# Designing a minibinder for a DUF4411 family protein

The target is a DUF4411 family protein from Bacteroidales.

Target sequence: MIGIIDTSSLLAIVRYYLSIKDEAKLLRFLEFKFRYGELILLSSIHGEASKTQKGIILSRMTFLNDKELLTNDTEMLPPAPKKFSNQLDNNFSIPLQKKRLTEELYAQQKEAYMQTGDVKMILYALNNKSLKPIIITEETPQSNDGKLFKKLPVICDFLEIDHISISEWLSSNGVKLSWTHP

Starting binder: RFRRFKLSDSYRRAPLEYLDLFMELSDSANEEDQEEFDELHDIFMDPDITEEKFEEALEAFKEFIEKLRRRQ

Folding the sequences together gives this model.
Amino acid sequence: MIGIIDTSSLLAIVRYYLSIKDEAKLLRFLEFKFRYGELILLSSIHGEASKTQKGIILSRMTFLNDKELLTNDTEMLPPAPKKFSNQLDNNFSIPLQKKRLTEELYAQQKEAYMQTGDVKMILYALNNKSLKPIIITEETPQSNDGKLFKKLPVICDFLEIDHISISEWLSSNGVKLSWTHP
Amino acid sequence: RFRRFKLSDSYRRAPLEYLDLFMELSDSANEEDQEEFDELHDIFMDPDITEEKFEEALEAFKEFIEKLRRRQ
């Protein structure tokens, strides 16, 4: 089983979980998981993380600056490109938001969405089903955020891709989180 | 791509299994135990590690875990 980690979960580690009893132990655990391939950091997620809140993620988890840890996602395609494209149009788009766009603007926003970290994580999971992928994210399935495409957990549920929070993932991997912070 | 030599699937996962066990047992780890884990970790993080050194480190990690278990 491999974990594909989102920027929201990386930020949660830094904000909440590096303050546990032994920060260095958690950092070494995480580095081990990344270097031995149980945690996957996509290059698009790394790029997002590098810009998040003045770079706090990469400054606190300095091993993530090693480009050899990254999985390149710039040329990644869905295993069934036509099927995935139809699912974007018919299952993952929000009809009211889609109707506000010309065909040209919709196509432009769809192509931009294909380049997001969310889609790259989904594509990696779809291309690596035999590794039993799980997406690690703090996103919730709340609606009505004005965006063209549905939230990551909603899409994962439709595609039968497992997803989990970072706190649950850490617990499942032997990390005991102290109840000293909310 | 991280390591320069190819490991069998069982050897690839063994250090991760011991890591998980260390994390479960780590409340009983004293300062010397933490230093031993740090040394093992640094060995496993070497991308140029030889297969011989990897196997030696893996046995050392196993013995370290067994030591921690005996304190339970």

Every structure and binding outcome here is a computational prediction, not a measurement.

## The surface around target Arg28 and Phe29

Q: In the binder's second helix, Phe37 rests against target Arg28. What follows from changing phenylalanine 37 to alanine?

A: Predicted affinity decreases sharply, and the starting design remains the running best. The model cannot place the mutant reliably. The ring probably covers the arginine's hydrocarbon stem in a way a methyl group cannot.

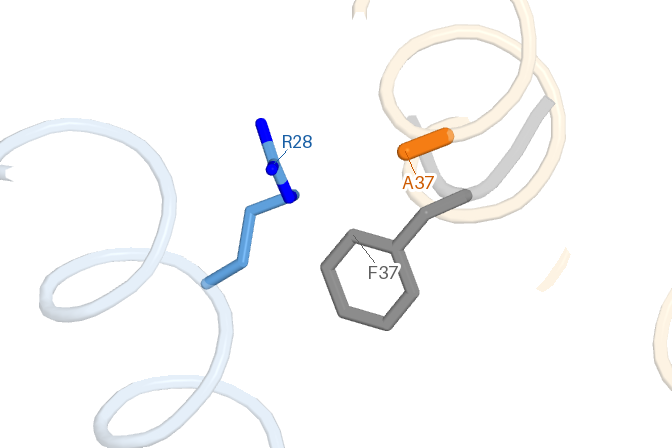
Phenylalanine 37 to alanine, with the old side chain in gray, the new one in orange and target Arg28 in blue. In every panel, a dashed line is a polar contact in that particular model; a bond that most other predictions lack is treated as absent in the text.

Q: Binder Leu19, in the first helix, touches target Phe29, Phe32 and Lys33. How does leucine 19 to alanine fare?

A: It underperforms in silico and is dropped. Ala19 reaches only Phe32. A few contacts form elsewhere, but they apparently do not make up for poorer filling of this hydrophobic patch.

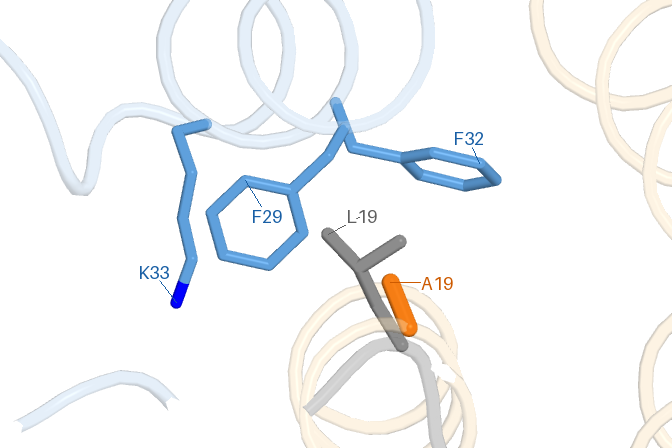
Leucine 19 to alanine, beside target Phe29, Phe32 and Lys33.

Q: Asp38, in the binder's second helix, lies against target Arg28 and forms a salt bridge with it. What about aspartate 38 to tryptophan?

A: The calculation strongly disfavors it, so Asp38 stays. No dependable bound structure emerges. The large double ring may be hard to accommodate, though there are no contacts to confirm this.

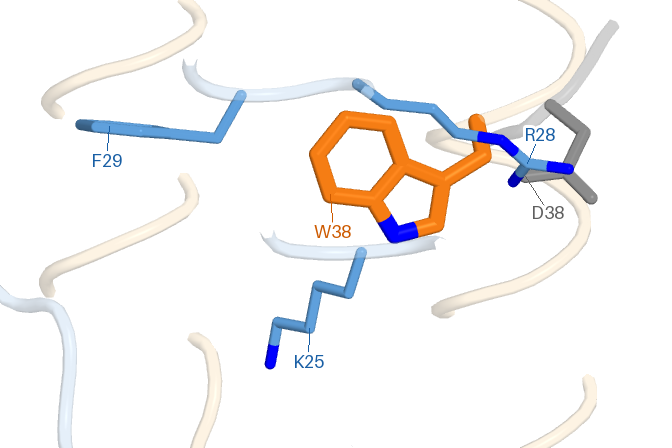
Aspartate 38 to tryptophan, with target Lys25, Arg28 and Phe29.

Q: One turn along, binder His41 touches target Arg28 and hydrogen-bonds to its backbone. What does histidine 41 to tyrosine do?

A: The mutation is expected to hurt and is set aside. Tyr41 still touches Arg28 but hydrogen-bonds to target Glu31 instead, and binder Asp38 loses its packing against Arg28. The shorter histidine seems better placed to reach the backbone.

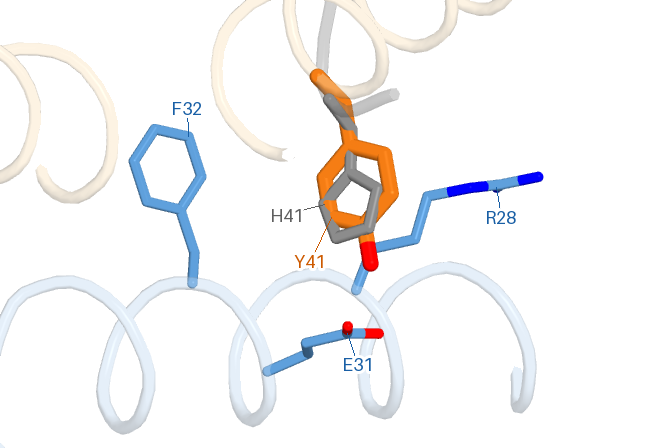
Histidine 41 to tyrosine, near target Arg28, Glu31 and Phe32.

Q: From the first helix, binder Met23 contacts target Lys25, Phe29 and Gly174. What comes of methionine 23 to alanine?

A: The design is far less likely to bind, by the model, and Met23 is retained. The prediction settles on no convincing complex. Methionine's long, flexible chain probably fills space that alanine leaves empty.

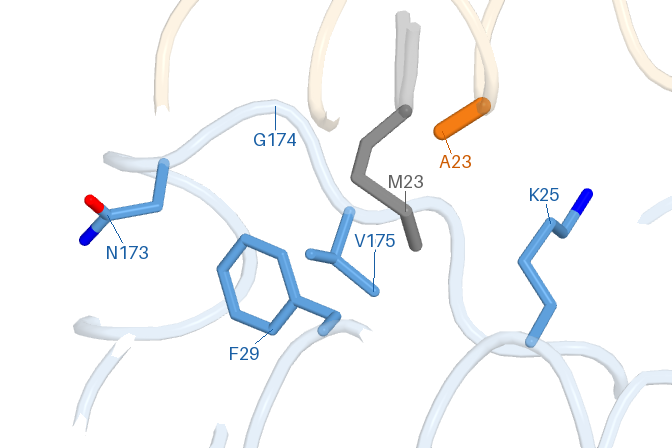
Methionine 23 to alanine, among target Lys25, Phe29, Gly174 and Val175.

## Target Lys25 and the neighboring aromatic patch

Q: Binder Gln34, in the second helix, only grazes target Lys25. What is the effect of glutamine 34 to aspartate?

A: Predicted affinity increases, and this becomes the running best. Asp34 forms a salt bridge with Lys25. That attraction appears to outweigh the nearby negative charge of target Asp22 and the loss of binder Ser26's hydrogen bond to the lysine.

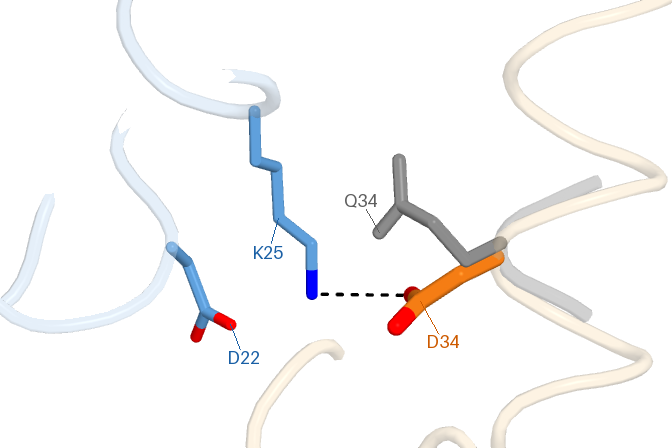
Glutamine 34 to aspartate, with target Asp22 and Lys25.

Q: Met45, in the binder's second helix, nestles among target Glu31, Phe32, Arg35 and Tyr36. How does methionine 45 to phenylalanine compare?

A: It underperforms by a wide margin in silico and is discarded. Phe45 touches the same residues, but binder Pro15 and Leu16 lose contact with target Phe32. The rigid ring may shift how the first helix sits.

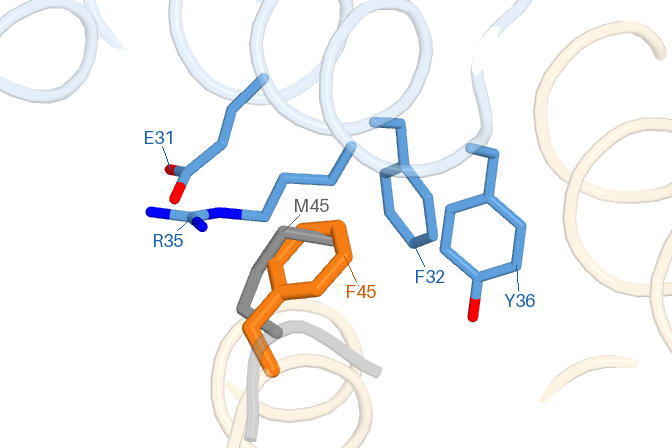
Methionine 45 to phenylalanine, against target Glu31, Phe32, Arg35 and Tyr36.

Q: Binder Arg1, in the terminal loop, has no consistent partner, while Ser26, in the first helix, touches target Lys25. What happens with arginine 1 to methionine plus serine 26 to aspartate?

A: The calculation favors the pair, and both enter the running best. Asp26 makes a salt bridge with Lys25, despite lying near target Asp22, and Met1 brushes target Glu68. Binder Arg12 also gains a hydrogen bond to the backbone of target Tyr36. The salt bridge is a plausible cause, but neither mutation is tested alone.

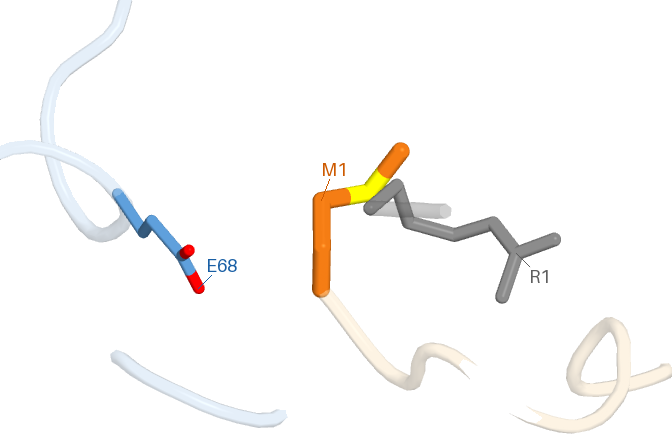
Arginine 1 to methionine, near target Glu68.

Q: Binder Met23 now touches target Phe29 and Gly174, and binder His41 still bonds to the backbone of target Arg28. What do methionine 23 to valine and histidine 41 to threonine do together?

A: They are expected to hurt greatly, and neither is kept. Val23 retains those contacts and adds target Trp179 and a backbone hydrogen bond with target Lys176. Thr41 hydrogen-bonds to Arg28 and touches target Phe32, but the bonds to the target backbone at Arg28 and Tyr36 disappear. These short, branched side chains may seat the binder differently; their separate effects are unknown.

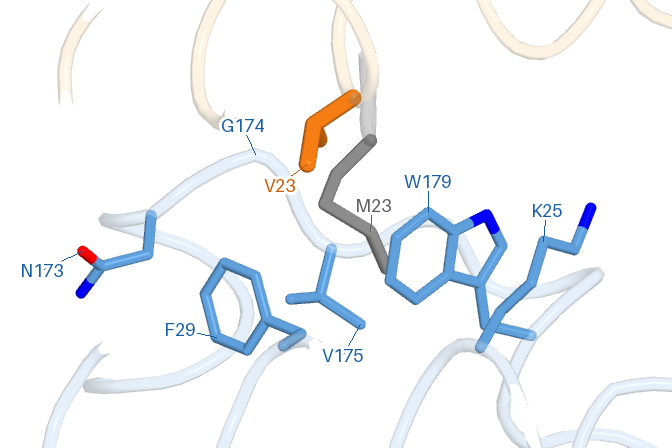
Methionine 23 to valine, with target Phe29, Gly174 and Trp179.

Q: Binder Asp26 pairs with target Lys25. Phe44, in the binder's second helix, lies against target Phe32 and Tyr36, its backbone hydrogen-bonding to the latter. What about aspartate 26 to glutamate with phenylalanine 44 to valine?

A: Predicted affinity decreases steeply, leaving the running best unchanged. No trustworthy binding arrangement is found. Since glutamate preserves the charge, losing the aromatic ring is a tempting explanation, but either mutation could be responsible.

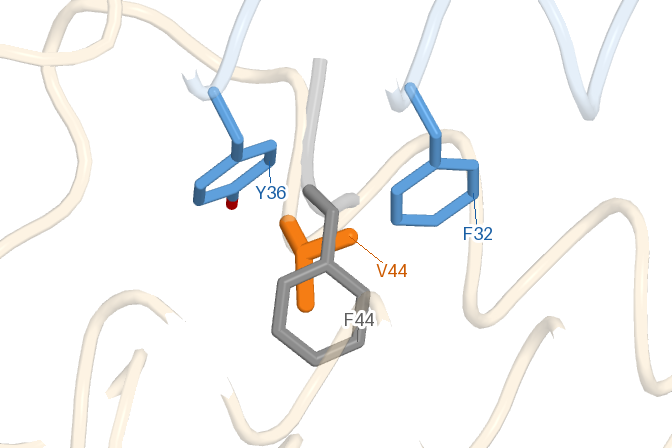
Phenylalanine 44 to valine, beside target Phe32 and Tyr36.

Q: Binder Leu19 spans target Phe29, Phe32 and Lys33, and binder Asp26 has its salt bridge to target Lys25. How do leucine 19 to methionine and aspartate 26 to asparagine fare?

A: By the model, this design is less likely to bind, so it is dropped. Met19 keeps both rings but misses Lys33, and Asn26 offers Lys25 a hydrogen bond in place of the salt bridge. Either loss could matter.

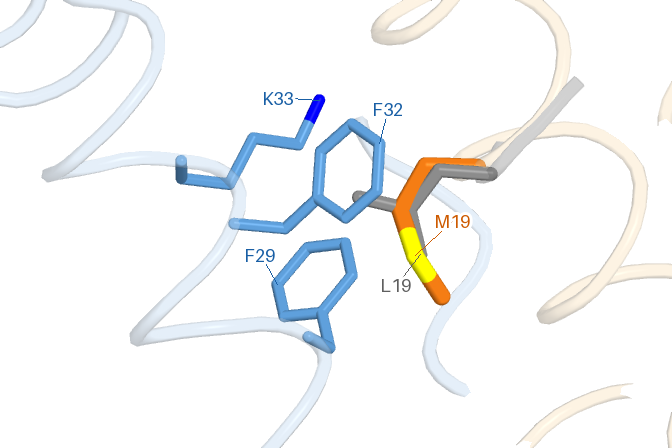
Leucine 19 to methionine, facing target Phe29, Phe32 and Lys33.

## Along the target helix from Arg28 to Tyr36

Q: In the binder's second helix, Asp42 forms a salt bridge with target Arg28, and Met45 contacts target Glu31, Phe32, Arg35 and Tyr36. What follows from aspartate 42 to glutamine plus methionine 45 to asparagine?

A: The pair is disfavored by the calculation and is not carried forward. Gln42 has no lasting contact. Asn45 hydrogen-bonds to Arg35 but leaves both aromatic rings. The new polar bonds probably fail to repay the lost packing, the lost salt bridge or both.

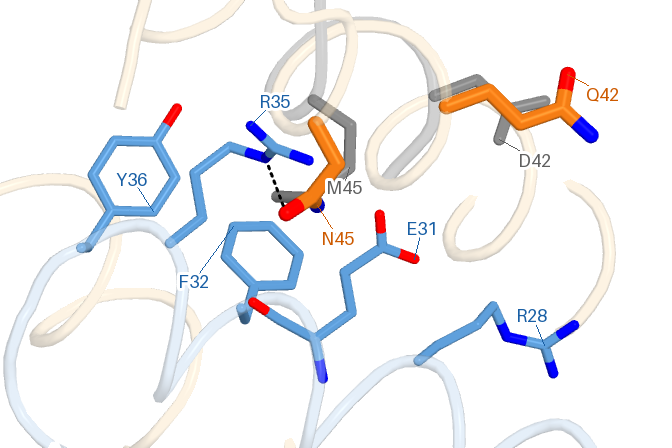
Methionine 45 to asparagine and aspartate 42 to glutamine, with target Arg28, Phe32, Arg35 and Tyr36.

Q: Binder Asp38 still lies against target Arg28 in a salt bridge. What does aspartate 38 to tyrosine do?

A: Predicted affinity is essentially unchanged, and the running best keeps Asp38. Tyr38 rests on target Ala24, Lys25 and Arg28 and hydrogen-bonds to target Asp22. These gains seem to offset the salt bridges lost from binder positions 38 and 42. Bulk or lost charge alone is therefore unlikely to explain the tryptophan result, although that trial uses an earlier design.

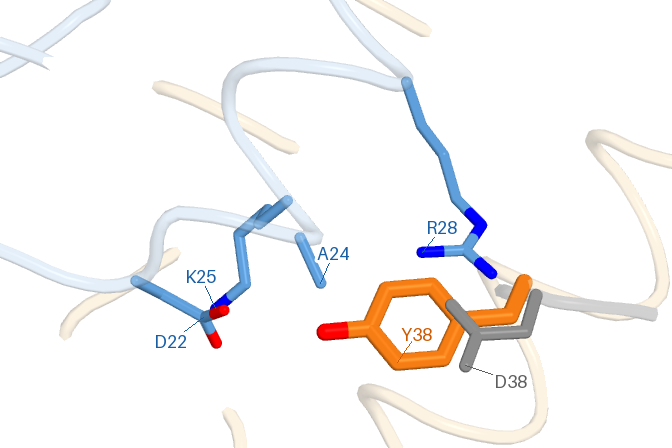
Aspartate 38 to tyrosine, among target Asp22, Ala24, Lys25 and Arg28.

Q: From the third helix, binder Phe61 reaches target Phe32. What comes of phenylalanine 61 to isoleucine?

A: The mutation is expected to hurt badly and is rejected. Ile61 makes no stable target contact, and binder His41 loses its bond to the target backbone. The ring may both cover Phe32 and brace the binder's helices.

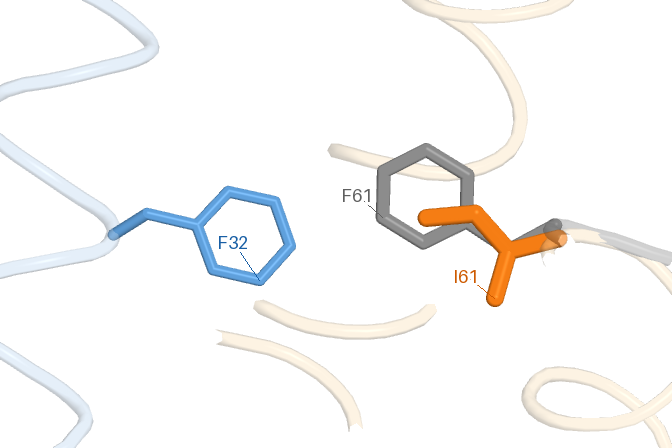
Phenylalanine 61 to isoleucine, opposite target Phe32.

Q: Binder Phe22, in the first helix, touches target Lys25, and binder Phe54, in the third, touches target Tyr36. What happens with phenylalanine 22 to leucine and phenylalanine 54 to histidine?

A: In silico the design greatly underperforms the running best, so both phenylalanines stay. Leu22 no longer holds Lys25. His54 touches and hydrogen-bonds to Tyr36, but binder Phe2, Leu7 and Arg12 lose interactions with that tyrosine. Poorer packing at either site may be the cause.

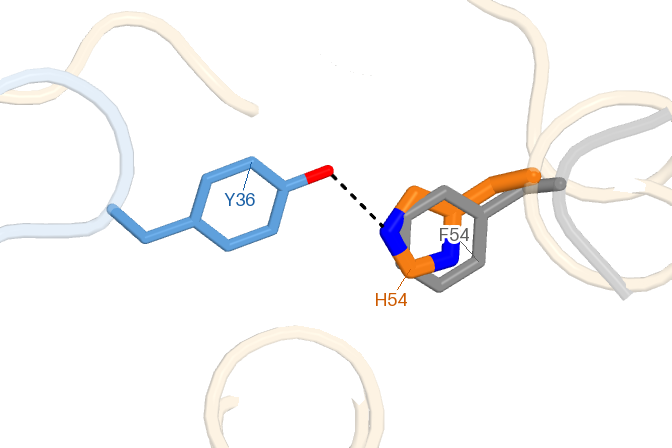
Phenylalanine 54 to histidine, next to target Tyr36.

Q: Asp20, in the binder's first helix, forms a salt bridge with target Lys33 and sits near target Glu38. How does aspartate 20 to asparagine fare?

A: It outperforms in silico and joins the running best. Asn20 hydrogen-bonds to target Lys33 and Asn173. The neutral amide probably relieves repulsion from Glu38 while linking the two partners.

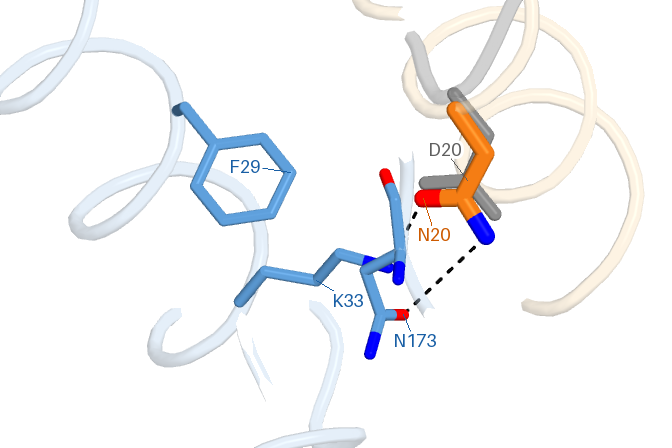
Aspartate 20 to asparagine, with target Phe29, Lys33 and Asn173.

## The whole interface

The overall best design carries arginine 1 to methionine, aspartate 20 to asparagine, serine 26 to aspartate and glutamine 34 to aspartate. Its predicted affinity is far above that of the start, and its interface is modelled with confidence.

Final binder: MFRRFKLSDSYRRAPLEYLNLFMELDDSANEEDDEEFDELHDIFMDPDITEEKFEEALEAFKEFIEKLRRRQ

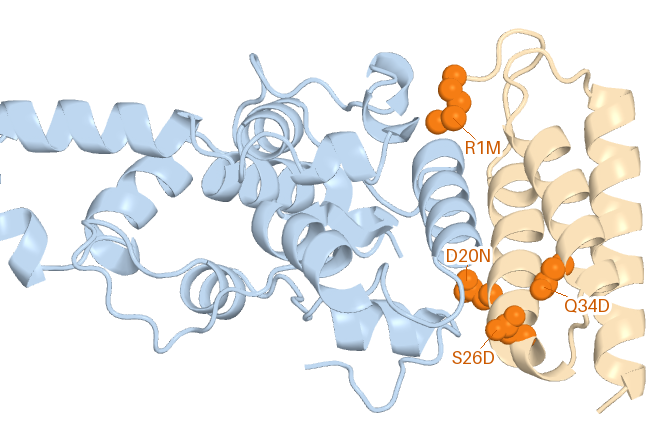
The final complex, with the target pale blue, the binder pale orange and side chains that differ from the start as orange spheres.

The predictions favor hydrophobic cover over target Phe29, Phe32 and Tyr36. Single mutations support keeping leucine at binder position 19, flexible methionines at 23 and 45, and phenylalanine at 61. Support for phenylalanines at 22, 44 and 54 comes only from paired mutations. Against target Arg28, the model prefers binder Phe37 and His41, and accepts aspartate or tyrosine at 38.

At the edges, the calculations favor aspartates near target Lys25, at binder position 34 and probably 26, and a neutral amide at 20, near target Glu38. They disfavor shrinking the central hydrophobic side chains, or placing tryptophan at 38, tyrosine at 41 or phenylalanine at 45. Designs that gain hydrogen bonds while giving up packing on the target's aromatic rings are also predicted to bind less well.